# Replacing residues in a minibinder against a DUF4410 protein

The target, a DUF4410 domain-containing protein from Pseudomonadota: MKALHPVLFFVSLLFFSTVDANEFNCVEVEIFQVDRSTIESKQDKRAATIPEESLQKLQDAVALEVPLGIQGATGARVGRESCPDATRAVIFGGVVSDFKPGSRALRYFVGFGAGAQKFAVDVYLKVKSTGEVLATGEVIDRKIGGLLGGEADKGVDDFSEKAVGFIKKSLR

The starting binder, 77 residues long: DDDDDLDSATAKWKEVKTGDKIRLTLKVYDKKLGKPKYSVTFVYDKKSGLFSADVVPKKPGKKVMKAARKRIKKLVK

In silico complex, binder last:
């Protein structure tokens, strides 16, 4: 007499329960937040000096990168009419946790030096319809050079690829 | 995956605006095959703010993608 093991039954149920990890097909990207209310020394306020326009450019760059990094997905700014089906939509956002320009400034990198640069965002991914947090993490980029202004976009593209990499991993 | 130089005759762009949608198609050709090696179509819908893309058969090399991003960013200003 062969008894069916309870563990095998649970595995079968999990397969039915997890049928659609790819069910989400639309990513709305929030503007990254910067804490501008904390009173700190001048060195501690570097993230607070990031212009809103630069954060908006980064938001748009991440939204554009979504369909390039995730086959069949669409990207948009967060908004009422962005993802038409909220049950298939996720919201990607975060708070800037670190911003360190390099040790020396180069003119074409808007005052960042040739040394190490750091831009880090504490990120989350949540279901639009329910607010359920699917994942949290950190996206770190050390190539972002033009964030404080100017025309240098190459670091924005690198960060955007990494951010979409986090989203893609989180939806598996 | 030789040099994806956009100054060569191996890359062609097509831009079509239809109402609120901007469709930008990049095709990269292999001269020996006479047909596209890669095709990337970006669609931006100005009304909804949605970005979508279709990449066939796979994502082009980094030089091609960098040029494509630069061109799309100009269109969505």
């Amino acid at each position: 007499m062969k008894a069916l093991h309870p563990v095998l039954f649970f595995v079968s149920l999990l397969f039915f329960s997890t049928v659609d990890a790819n069910e989400f097909n639309c990513v709305e990207v929030e503007i990254f937040q910067v804490d501008r209310s904390t009173i700190e020394s001048k060195q501690d306020k570097r993230a607070a000096t990031i212009p809103e326009e630069s954060l908006q450019k980064l938001q748009d760059a991440v939204a554009l990168e979504v369909p390039l990094g995730i086959q069949g997905a669409t990207g948009a700014r967060v908004g009422r009419e962005s993802c038409p089906d909220a049950t298939r939509a996720v919201i990607f956002g975060g708070v800037v946790s670190d911003f360190k320009p390099g040790s020396r400034a180069l003119r074409y990198f808007v005052g960042f030096g040739a040394g190490a640069q750091k831009f880090a965002v504490d990120v989350y991914l949540k279901v639009k319809s329910t607010g359920e947090v699917l994942a949290t993490g950190e996206v770190i980029d050390r190539k972002i050079g033009g964030l404080l202004g100017g025309e240098a976009d190459k670091g924005v593209d690198d960060f955007s690829e990494k951010a979409v990499g986090f989203i893609k991993k989180s939806l598996r | 995956d030789d040099d994806d130089d956009l100054d060569s005759a191996t890359a062609k762009w097509k831009e079509v605006k239809t109402g609120d949608k901007i469709r930008l198609t990049l095709k990269v050709y292999d001269k020996k095959l006479g047909k596209p090696k890669y095709s990337v179509t970006f669609v931006y819908d100005k009304k909804s703010g949605l970005f979508s893309a279709d990449v066939v058969p796979k994502k082009p090399g980094k030089k091609v993608m960098k040029a494509a991003r630069k061109r799309i960013k100009k269109l969505v200003k």

The site combined an exposed strand (target T74 to R77), a hydrophobic helical patch (L64, P67, L68) and nearby acids (D60, E65, D157, E161). The binder paired a strand with target G75 through the backbone of its F51, while its helix presented R69 and K73 to the acids. All structures and binding effects described here were computed, and none was measured.

## F to Y at position 51

This candidate was predicted to bind much more tightly than the starting design. The binder's F51 had rested against target L64. Tyrosine kept that contact and the backbone pairing, added hydrogen bonds to D60 and R77, and also touched A63 and P67. A ring tipped with a hydroxyl seems to suit a greasy surface with a polar rim. This became the parent sequence.

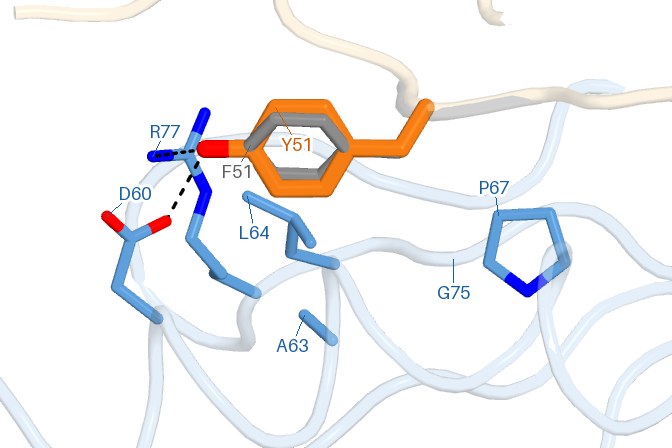
F to Y at position 51 near target D60, L64, P67 and R77, with the old side chain gray, the new one orange and target residues blue. These views use one predicted model apiece and draw its polar contacts as dashes; some don't hold up in repeat predictions, and the text doesn't count them.

## R to K at position 69

The replacement scored below the parent sequence. Lysine preserved this helix position's salt bridges to target E65 and E161, but lay against L64 and L68 instead of the acidic side chains, losing D157. Arginine's broad, flat tip may fit the acid cluster better.

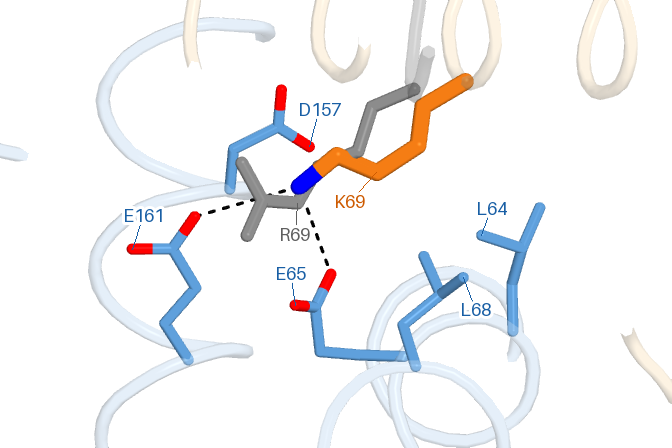
R to K at position 69, with target L64, E65, L68, D157 and E161.

## S to Y at position 48, K to N at position 73

Together, these were predicted to bind far more weakly. The loop tyrosine reached target P84, but the short, neutral asparagine gave up the salt bridge to D157. Binder Y51 also lost its hydrogen bond to D60. Either replacement could have been responsible, and neither was kept.

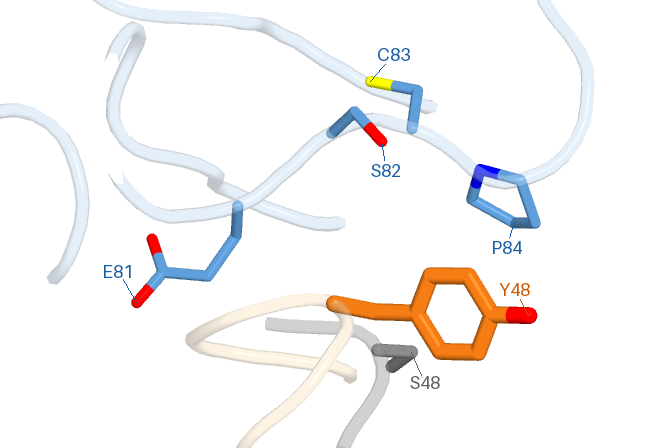
S to Y at position 48 near target E81 to P84, with the old binder overlaid on the new pose.

## G to Y at position 49, Y to R at position 51

This pair scored far below the parent sequence. The binder could not be placed reliably, so the new contacts are unknown. Removing the ring that covered target A63, L64 and P67 was plausibly costly, as was enlarging a glycine whose backbone had bonded to R77.

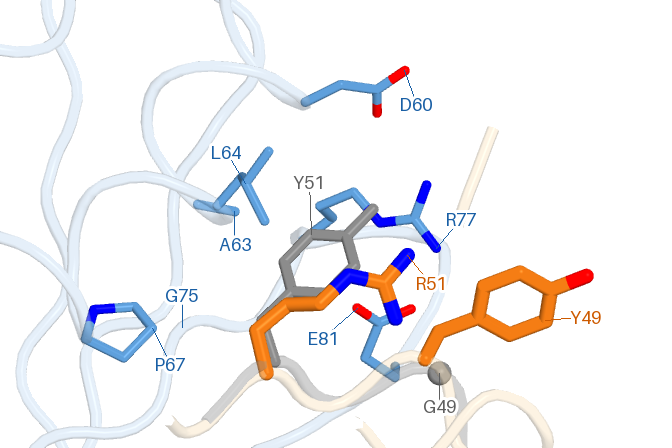
G to Y at position 49 and Y to R at position 51, with target D60, L64, G75 and R77.

## F to I at position 42, S to T at position 48

The candidate was predicted to bind more tightly. On the binder's neighboring strand, isoleucine touched both target L64 and L68, where phenylalanine had met only L64. Threonine, like serine, only grazed the target loop. Binder K59 also gained a salt bridge to E65. Better hydrophobic coverage may have helped, though neither replacement was tested alone. Both entered the parent sequence.

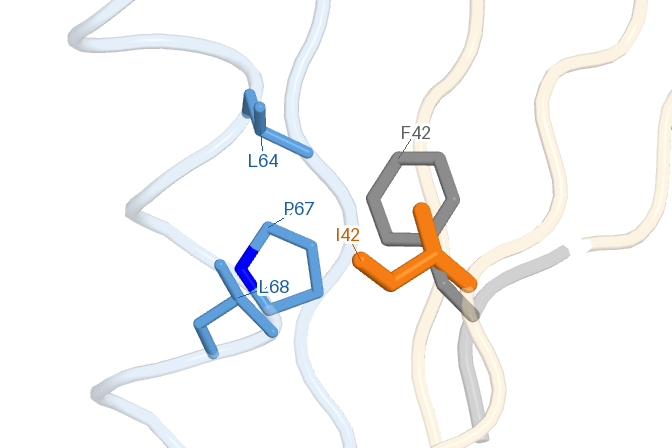
F to I at position 42, with target L64, P67 and L68.

## T to K at position 48, S to D at position 52

These replacements scored below the new parent sequence. Aspartate made a hydrogen bond to target T74, which serine had only brushed, and lysine hardly engaged. The binder shifted, gaining backbone bonds to R77 but losing the links from its Y51 to D60 and its K59 to E65. The exchange was apparently a poor one.

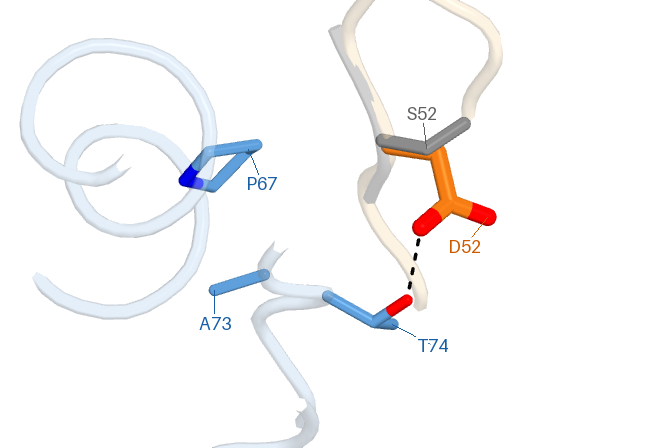
S to D at position 52, with target P67, A73 and T74.

## A to V at position 53

Valine here was predicted to bind much more weakly. It kept alanine's contact with target P67 and added L68, but binder I42 lost L68, Y51 lost P67, and K59 lost E65. The branched side chain probably crowded a snug spot on the pairing strand, displacing its neighbors.

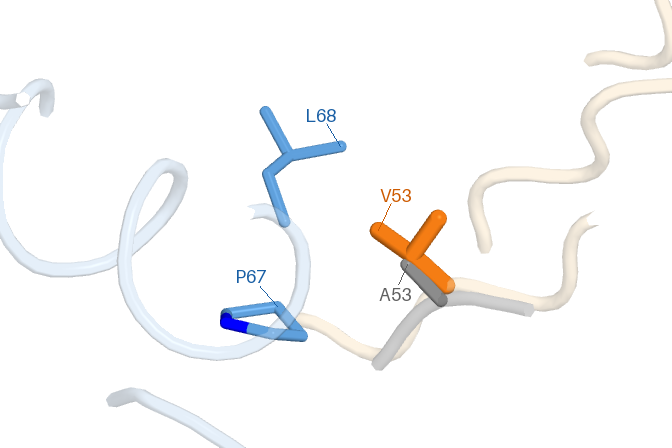
A to V at position 53, with target P67 and L68.

## K to H at position 73

This candidate scored about level with the parent sequence, which was retained. In that parent, lysine formed a salt bridge with target D60 and leaned on L64. Histidine kept L64 and made a hydrogen bond to D60, apparently an adequate substitute.

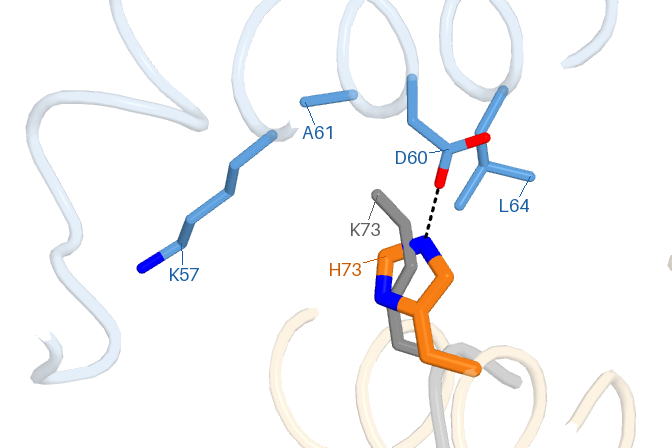
K to H at position 73, with target K57, D60, A61 and L64.

## L to P at position 50

Predicted binding was far weaker with proline. Leucine had sat against target A76, whereas proline only skimmed the strand, and binder Y51 came away from D60. Proline lacks a backbone NH and fits poorly within strands, so it may have distorted the pairing.

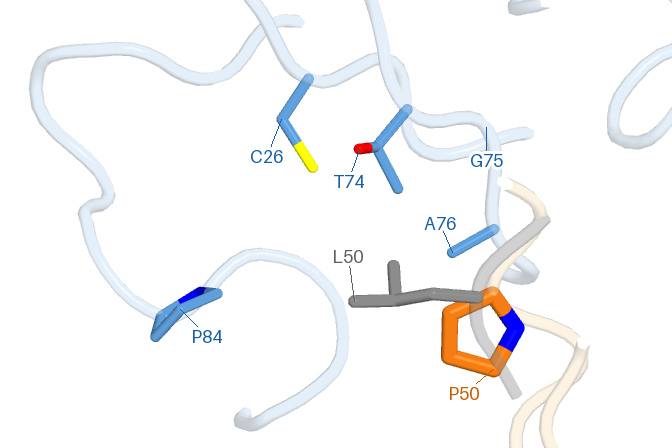
L to P at position 50, with target T74, G75 and A76.

## A to D at position 53, R to K at position 69

The combination scored far below the parent sequence, and no trustworthy binding arrangement emerged. Lysine at 69 had already fallen short alone in an earlier parent. Aspartate may have added a penalty by putting a charge where alanine met the nonpolar target P67.

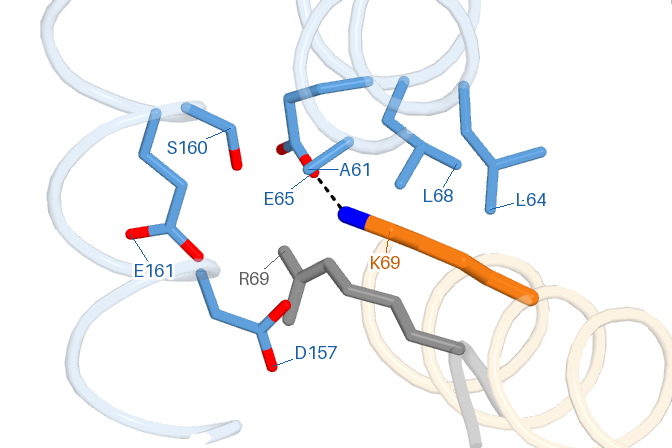
R to K at position 69, with target L64, E65, D157 and E161 among the residues drawn.

## R to E at position 69

Reversing this charge gave a candidate predicted to bind much more weakly. Arginine's salt bridges to target E65 and E161 disappeared, and glutamate sat near the negative E65 and D157, where repulsion is likely. A new bridge from binder K62 to E161 did not make up the loss.

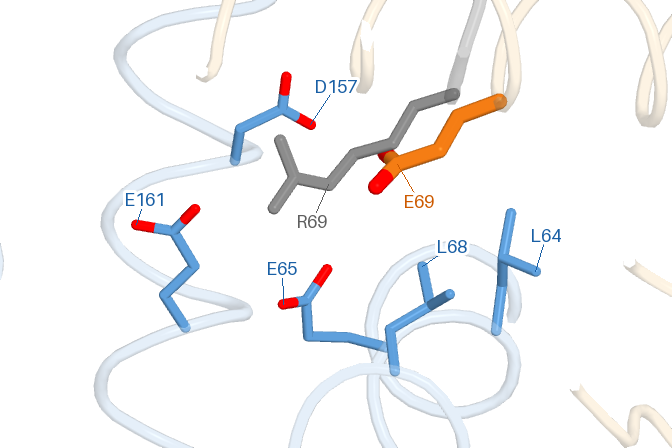
R to E at position 69, with target L64, E65, L68, D157 and E161.

## I to L at position 42, S to Q at position 52

This candidate fell far below the parent sequence. Leucine held target L64 but lost L68. Glutamine formed a hydrogen bond to T74, while binder Y51 lost D60, just as in the candidate with aspartate at 52. Reaching T74 might pull the strand out of place, but position 52 was never changed alone.

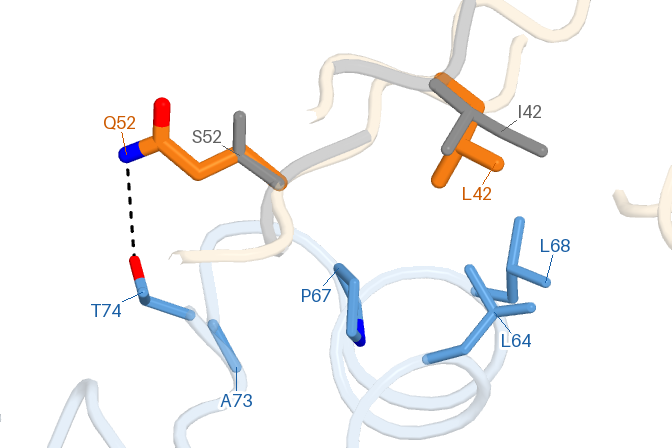
I to L at position 42 and S to Q at position 52, with target L64, L68 and T74.

## V to R at position 40, L to M at position 50

The pair was predicted to bind far more weakly, and its placement was too uncertain to show why. Valine had been at the fringe of target L68 and leucine against A76. A long, charged arginine may be unwelcome beside the hydrophobic patch, though methionine could also have contributed.

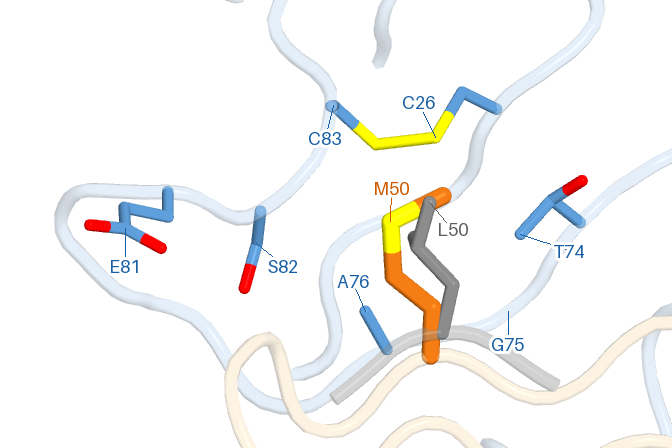
L to M at position 50, with target T74 to A76 and E81 to C83.

## V to L at position 55, K to R at position 73

These scored above the parent sequence. Leucine maintained valine's contact with target L68. Arginine traded lysine's contacts with D60 and L64 for salt bridges to D153 and D157. Bridging those acids is an appealing explanation, but the larger leucine may share the credit. Both were carried forward.

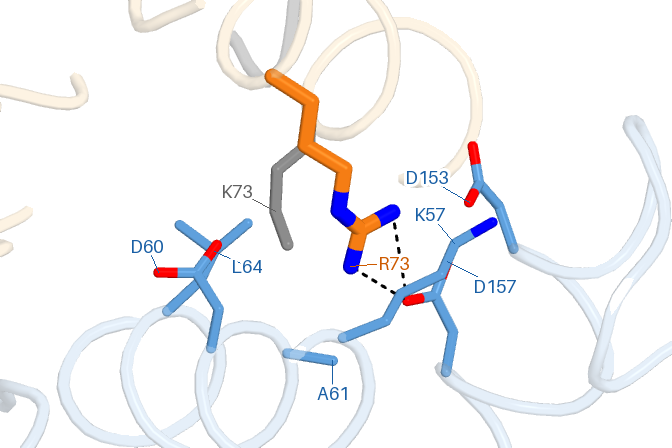
K to R at position 73, with target D60, L64, D153 and D157.

## L to F at position 55, R to E at position 69

This candidate was predicted to bind more weakly than the updated parent sequence. Phenylalanine still met target L68. Glutamate again faced like charges, giving up arginine's bridges to E65, D157 and E161, and binder K59 lost its bridges too. The charge reversal probably drove the decline, leaving phenylalanine's effect unclear.

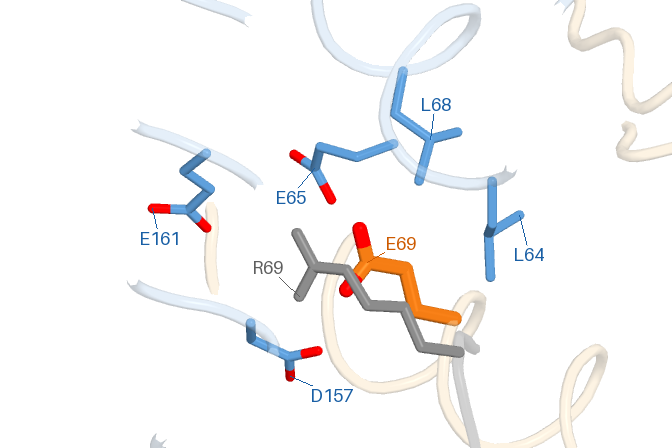
R to E at position 69 beside target E65, D157 and E161.

## The resulting design

The best design overall: DDDDDLDSATAKWKEVKTGDKIRLTLKVYDKKLGKPKYSVTIVYDKKTGLYSADLVPKKPGKKVMKAARKRIRKLVK

It carried I42, T48, Y51, L55 and R73, and was predicted to bind much more tightly than the start, with a confidently modelled interface.

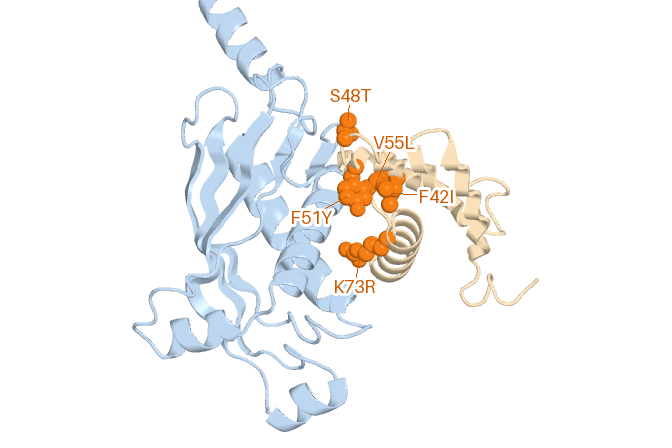
The whole final complex, with the target pale blue, the binder pale orange and side chains that differ from the start as orange spheres.

## What this target wants

The predictions favor an intact binder strand paired with target G75, carrying tyrosine at 51 to cover A63, L64 and P67 and hydrogen-bond to D60. Every candidate that lost that hydrogen bond scored lower. Beside it, they favor leucine at 50 against A76 and a small alanine at 53 against P67. Binder I42, L55 and M65 covered target L68, and I72 covered L64, so these positions appear to want hydrophobic side chains.

Around the patch, the predictions favor positive charge: arginine at 69 for target E65, D157 and E161, supported by binder K59. Position 73 tolerated histidine, while the best design used arginine to reach D153 and D157.

They argue against acid at 69, proline at 50 and extra bulk at 53. With less certainty, since these came in pairs, they also discourage large residues at 48 and 49, arginine at 40 or 51, and exchanging the serine at 52 for aspartate or glutamine.